A nanobody against the methyltransferase RsmD

Our target is RsmD from Acidaminococcaceae, a 16S rRNA (guanine(966)-N(2))-methyltransferase. The site we are looking at spans helices, strands and loops, including the C-terminal tail.

Here is the target: MRIITGRARGLQLTTPKNFDVRPTADRVKESVFSIIGSKIIGTQVLDLFAGTGNLGLESWSRGAEGITFIDESRESLRLVQANITKCKADKDCTVIKGNAVNIIERLYKQGKTFDFAFCDPPYNKGWIARIIHALNTYPVLNHGGYLVVERAIHEVVEEMPAAFELVRSEKYGETIVDFIYFNRENIISD

And here is our starting binder, a 120-residue nanobody: QVQLVESGGALVQPGGSLRLSCAASGRTSSIDSMRWYRQAPGKEREWVAYIFSNSGKTLYEDSVKGRFTISRDDARNTVYLQMNSLKPEDTAVYYCAAGRKENVFYDLYWGQGTQVTVSS

Co-folded model of the target and the binder:
Amino acid sequence: MRIITGRARGLQLTTPKNFDVRPTADRVKESVFSIIGSKIIGTQVLDLFAGTGNLGLESWSRGAEGITFIDESRESLRLVQANITKCKADKDCTVIKGNAVNIIERLYKQGKTFDFAFCDPPYNKGWIARIIHALNTYPVLNHGGYLVVERAIHEVVEEMPAAFELVRSEKYGETIVDFIYFNRENIISD
Amino acid sequence: QVQLVESGGALVQPGGSLRLSCAASGRTSSIDSMRWYRQAPGKEREWVAYIFSNSGKTLYEDSVKGRFTISRDDARNTVYLQMNSLKPEDTAVYYCAAGRKENVFYDLYWGQGTQVTVSS
């Protein structure tokens, strides 16, 4: 697993010993960032299920201004920190241990906002629906921002809140990547 | 394609008021929202207020609700931020931004910023 493009191009990321964390395949990552293109430059990025930091660090390498990594696993965050240091990205990265839903609420209350949120959770655990609900309740995405979801082909997202619009969906074998636009105008105020 | 010019930043005392202006020019008919952001020293840029072009709906960040008002003058392509009951923590560079959805992804255009300082 390596950084494909940008400031840290070609750098080999440290990977987990037992593969309990499924990293995004280089082919899928290349395709996702080709679709995003230069829109990543100067952005704030949230990596909700960081794993090795694969998606967040690719974003940084391609010109994102700041990356926030979230994971519950101490081992995953040790890998994320090691990979941040390898990339020399320490100044631009924040690492937070915790449940992604709880951390979204905390970030919202701190007034933090993001232009992209990557959501590559464990498959078939209902995380996608929970993350969408949390982002609707605690909207840390800027208006016009995107939630980028990696999911198994059969994991159905039935109904999304009005603020979320699926604008592109790409299939890579048994994996789907959804690009979900966030329209803050459609957030219902308390 | 869209040019934004902020004005009105100043030094004011706590409890004071200030009105910021943001004049938009260029391809303004495709703008779906106008926004104010601010960046305090040592902090990340944060949103302050939104006004949406189609609905006129406004949104405010919690710390400014009831004190700040975003409004617009369609005839002049200008958006205002009326800031009342100013506090030292409101000290920041204030940025105007205009947003437009084109193709798959959203575009933001930024002004240069105007300094607001709240101190005795």

Numbering runs sequentially along each chain, without an antibody scheme. Every structure and binding effect here comes from computation rather than measurement. Each candidate is built on, and compared with, the best design so far, which I call the template.

1. With p.Tyr106Phe introduced, predicted affinity falls. In CDR3, Tyr106 rests against the target's His143, Gly144 and Tyr181, and its backbone hydrogen-bonds to Tyr146. Phenylalanine lacks only the hydroxyl, yet the binder can no longer be placed reliably. The hydroxyl seems to matter, though the contacts don't say why.

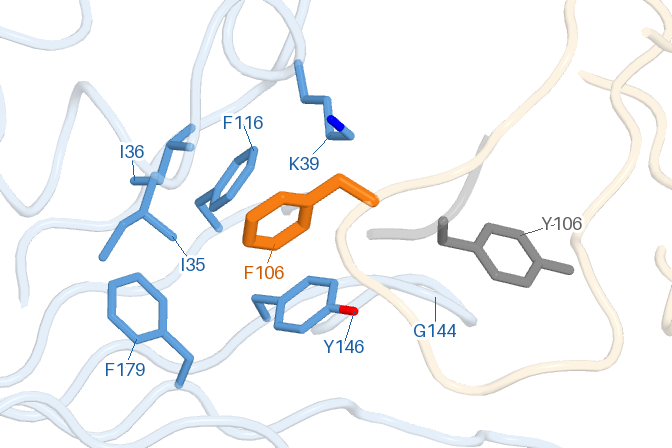
Here p.Tyr106Phe appears with the old side chain gray, the new one orange, and target residues, including Gly144 and Tyr146, blue. In every panel, a dashed line is a polar contact in that particular model; only those that persist from model to model count as bonds in the text.

2. As for p.Lys57Phe, the binder is predicted to bind worse. This CDR2 lysine hydrogen-bonds to the target's backbone at Glu185 and Ile187. A phenyl ring cannot donate those bonds, which may be why the pose becomes uncertain.

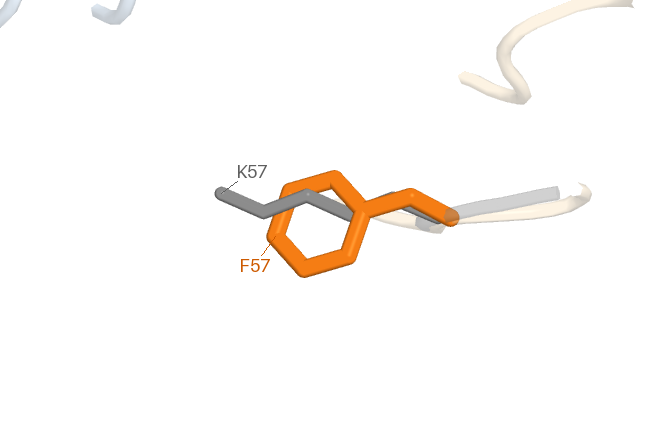
For p.Lys57Phe, the old binder overlays the new pose, with no target residue close enough to draw.

3. Computed affinity following p.Ser33Gly + p.Asp107Ser turns out lower. Ser33 only grazes target His143, while Asp107 forms a salt bridge with target Lys39. The candidate has no dependable pose. Losing the charge is a plausible cause, but we cannot separate the replacements.

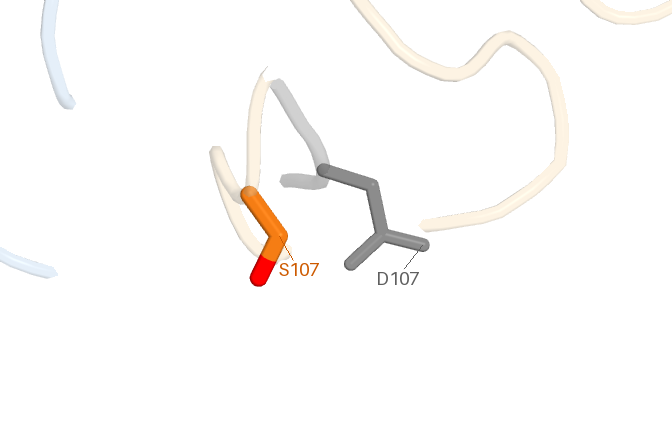
For p.Asp107Ser, the old binder overlays the new pose, with no target residue in range.

4. The p.Lys101Arg candidate, set against the template, comes out ahead in predicted affinity. Both side chains bridge to target Glu165 and lie against Tyr181, so the contacts alone don't explain the gain. Perhaps arginine's flat, charged tip suits both partners better. This becomes our template.

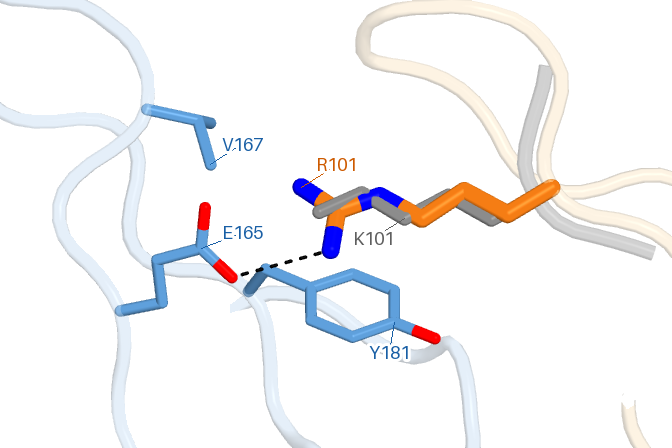
We see p.Lys101Arg beside target Glu165, Val167 and Tyr181.

5. The effect of p.Ser33His is to reduce modelled binding. Where this CDR1 serine hardly reaches target His143, histidine presses against it. An added contact need not help: I suspect the ring crowds a residue that the binder already surrounds.

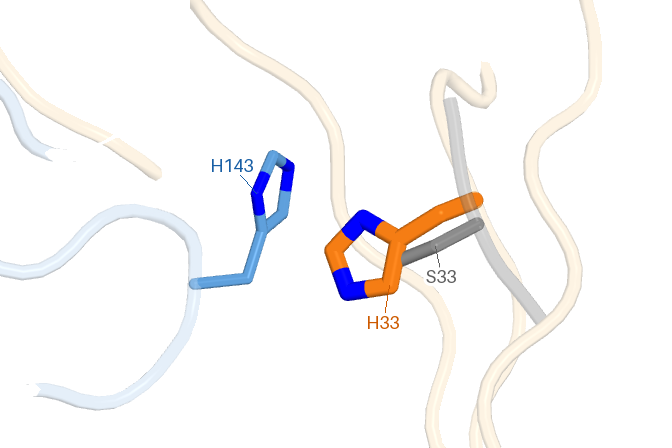
We see p.Ser33His beside target His143.

6. With p.Tyr50Thr + p.Tyr106Leu introduced, predicted affinity falls sharply. Both tyrosines lean on target His143, and Tyr106 also meets Gly144 and Tyr181. Their smaller substitutes yield no convincing pose, probably because too much aromatic surface is gone, though each one's share is unknown.

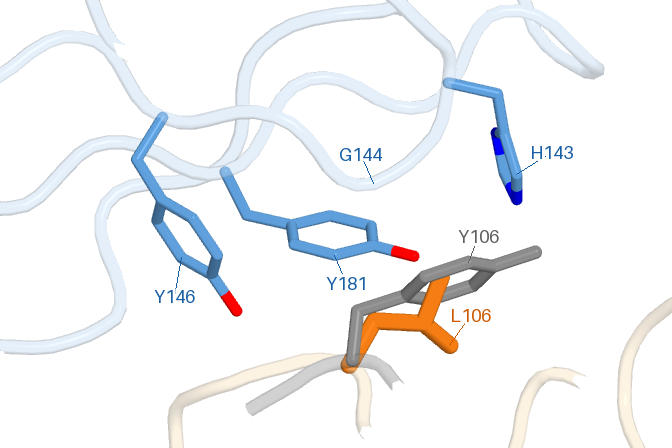
Here p.Tyr106Leu appears among target His143, Gly144, Tyr146 and Tyr181.

7. As for p.Ser55Thr, the binder is expected to bind about as well as before. Either residue hydrogen-bonds to target Glu185, and the extra methyl apparently makes little difference. The template keeps serine.

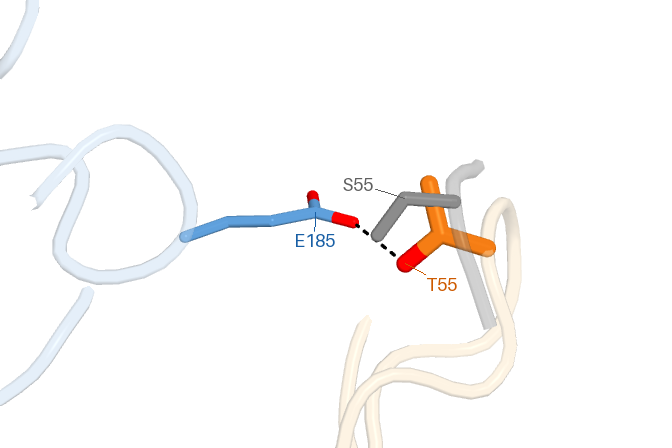
We see p.Ser55Thr beside target Glu185.

8. Computed affinity following p.Arg35Gly + p.Tyr50Leu turns out far lower. The binder's Arg35 hydrogen-bonds to the backbone of target His143, while Tyr50 sits against that residue. Removing the donor and the ring together plausibly loosens this grip, and no reliable pose remains.

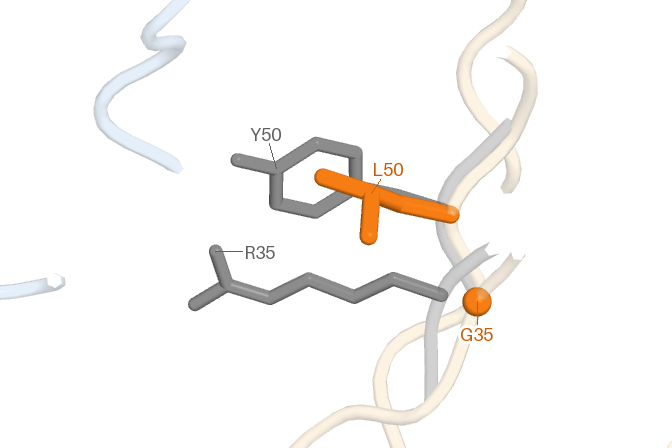
For p.Arg35Gly + p.Tyr50Leu, the old binder overlays the new pose, with no target residue near enough to show.

9. The p.Arg35Lys candidate comes out behind the template in predicted affinity. Lysine keeps the charge but loses the hydrogen bond to target His143's backbone, and scarcely touches that residue. So arginine's reach and shape seem to count beyond its charge.

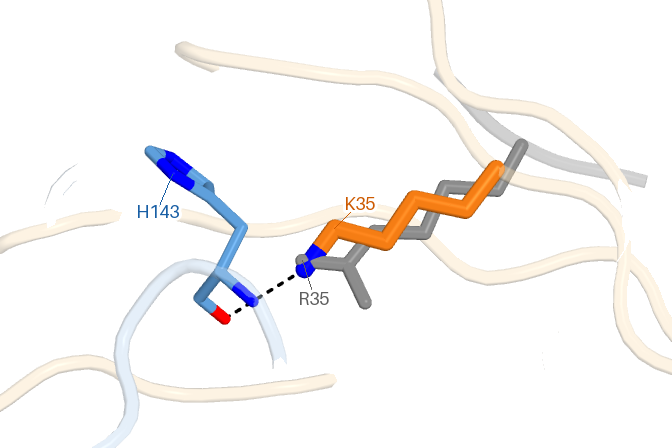
Here p.Arg35Lys appears with target His143.

10. The effect of p.Phe105Trp is to improve modelled binding. In the template, Phe105 nestles against the target's Ile35, Lys39 and Tyr146. Tryptophan keeps these partners and also reaches Ile36, suggesting that its larger ring fills this mostly nonpolar patch better. We carry it forward alongside Arg101.

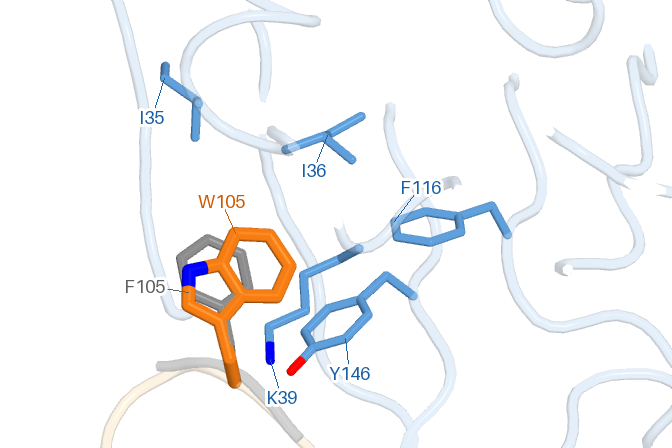
We see p.Phe105Trp among target Ile35, Ile36, Lys39, Phe116 and Tyr146.

11. With p.Arg101Tyr introduced, predicted affinity drops. Tyrosine still lies against target Tyr181 but gives up the Glu165 salt bridge, the likely cost. Elsewhere, the binder's Tyr106 gains packing against target Tyr146, but Arg35 stops packing against target His143, Trp47 leaves target Thr113, and Tyr50 loses a hydrogen bond to His143's backbone.

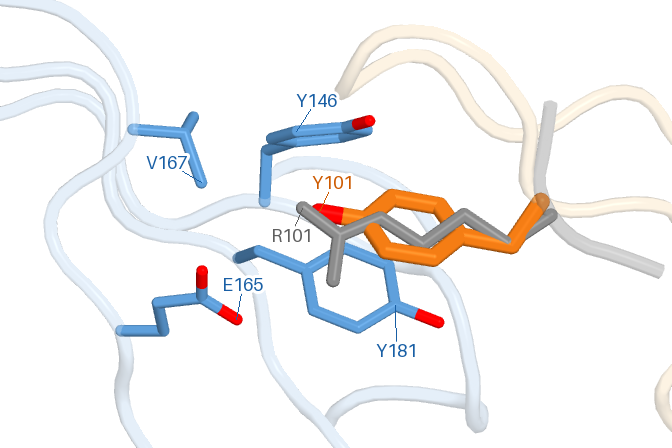
Here p.Arg101Tyr appears with target Tyr146, Glu165, Val167 and Tyr181.

12. As for p.Arg101Phe + p.Val104Gly, the binder ends up with weaker computed binding. Phenylalanine keeps target Tyr181 but loses the bridge to Glu165. Glycine preserves the backbone hydrogen bond to target Tyr146 but lacks valine's contact with Val167. Either loss could contribute, and the first echoes the previous candidate.

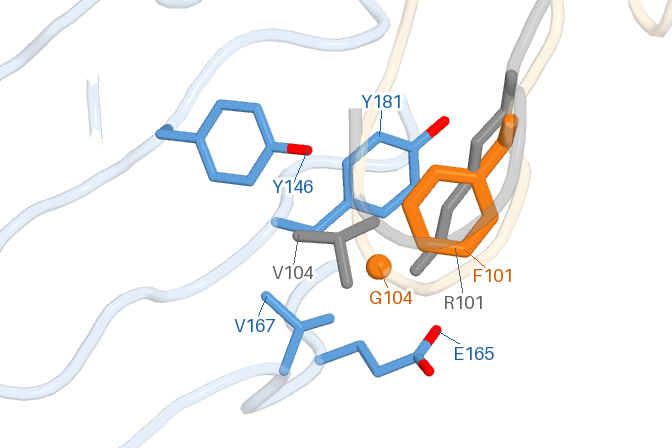
We see p.Arg101Phe + p.Val104Gly with target Tyr146, Glu165, Val167 and Tyr181.

13. Predicted affinity following p.Asp32Thr + p.Arg35Asn turns out much lower. Both original CDR1 residues hydrogen-bond to target His143, Arg35 to its backbone. Their neutral substitutes leave the pose unresolved, perhaps because they lack the charge or length to hold that loop.

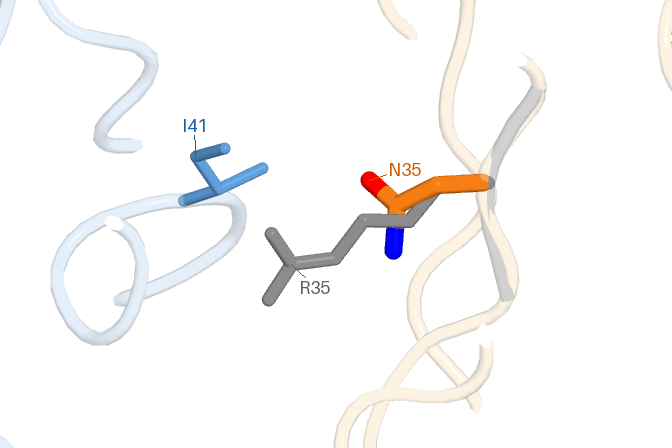
For p.Arg35Asn, the old binder overlays the new pose near target Ile41.

14. The p.Tyr106His candidate comes out far behind the template in computed affinity. Tyrosine covers the target's His143, Gly144 and Tyr181, whereas the smaller, more polar histidine gives no trustworthy pose. Since phenylalanine also falls short, an aromatic ring alone appears insufficient.

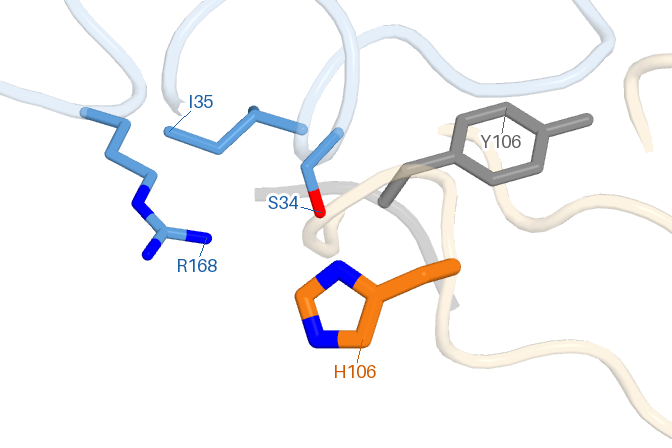
For p.Tyr106His, the old binder overlays the new pose near target Ser34, Ile35 and Arg168.

15. The effect of p.Phe52Leu + p.Asp107Glu is to strengthen predicted binding. Leucine keeps phenylalanine's contacts with target His143, Arg184 and Glu185, and glutamate keeps the bridge to target Lys39. Elsewhere, the binder's Asp32, Glu44 and Tyr50 gain packing against target His143, Glu65 and Asn142, respectively. Meanwhile, Arg35 loses its packing against His143, and Lys57 its bond to Glu185's backbone. The interface may settle into a better fit, but neither replacement can take the credit alone. Both enter the template.

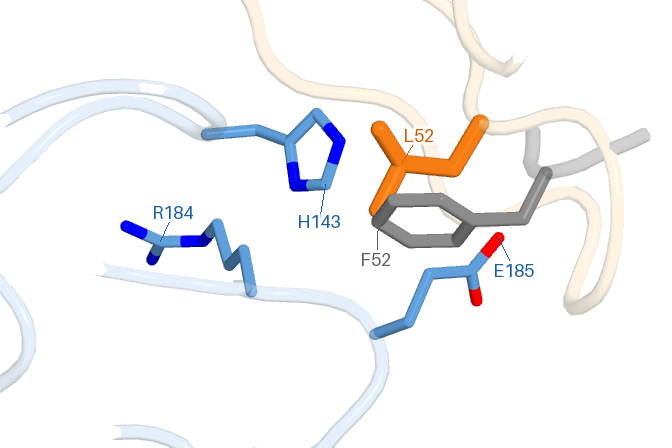
Here p.Phe52Leu appears among target His143, Arg184 and Glu185.

16. With p.Asp32Arg + p.Trp105Val introduced, modelled affinity falls steeply. The first reverses a charge beside target His143, Asp32's hydrogen-bond partner. The second removes the large ring lying on target Ile35, Lys39 and Tyr146. Either could explain why no clear pose emerges.

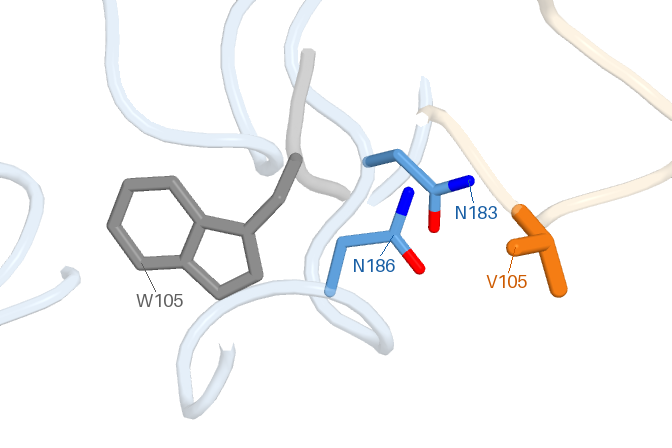
For p.Trp105Val, the old binder overlays the new pose near target Asn183 and Asn186.

17. As for p.Ser53Asp, the binder is predicted to bind far worse. Serine merely brushes target Glu185, and aspartate finds no stable contact. The pose shifts: target His143 loses Asp32's packing and Tyr50's hydrogen bond, and the binder's Glu44 leaves target Glu65. Repulsion between the new carboxylate and Glu185 is a reasonable explanation.

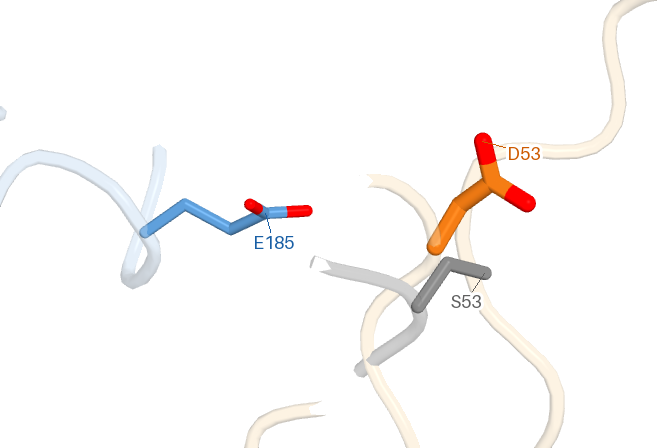
We see p.Ser53Asp with target Glu185.

18. Computed affinity following p.Leu52Arg + p.Glu107Ser turns out far lower. Leu52 sits against target His143, Arg184 and Glu185, and Glu107 pairs with target Lys39. The new arginine may crowd that spot or repel Arg184, while serine cannot form a salt bridge. With no reliable pose, the cause stays open.

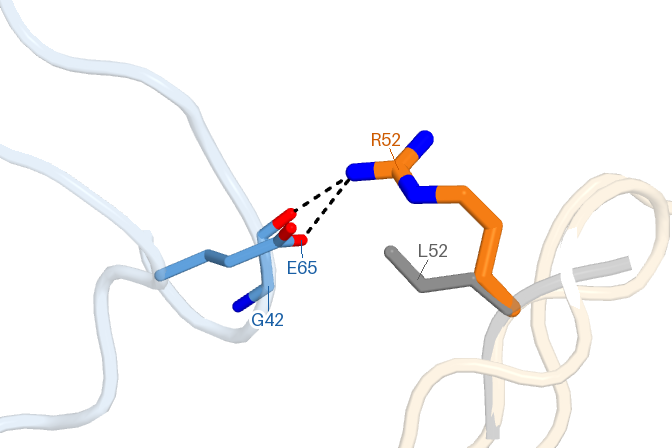
For p.Leu52Arg, the old binder overlays the new pose near target Gly42 and Glu65.

The best design overall is therefore candidate 15, carrying p.Phe52Leu + p.Lys101Arg + p.Phe105Trp + p.Asp107Glu. It is predicted to bind far better than the start, and its interface is modelled with confidence.

Here is its sequence: QVQLVESGGALVQPGGSLRLSCAASGRTSSIDSMRWYRQAPGKEREWVAYILSNSGKTLYEDSVKGRFTISRDDARNTVYLQMNSLKPEDTAVYYCAAGRRENVWYELYWGQGTQVTVSS

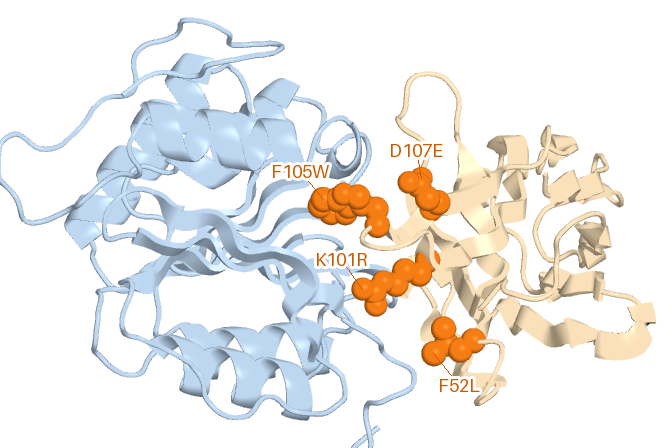
The whole final complex shows the target pale blue, the binder pale orange, and side chains that differ from the start as orange spheres.

So what does this target want from a binder? In CDR3, the predictions favor tryptophan at 105 for the patch around target Ile35 and Tyr146, and specifically tyrosine at 106. Complementary charges flank those rings: arginine at 101 for target Glu165, and an acidic residue at 107 for target Lys39.

Around target His143, they favor keeping the binder's Asp32, Arg35 and Tyr50, with a small serine at 33 and a nonpolar side chain at 52, although much of that evidence comes from paired replacements. Along the target's tail, they favor hydrogen-bond donors: serine or threonine at binder position 55, and lysine at 57.

Finally, the predictions argue against shrinking the CDR3 rings, giving up either salt bridge, or placing a negative charge at binder position 53, next to target Glu185.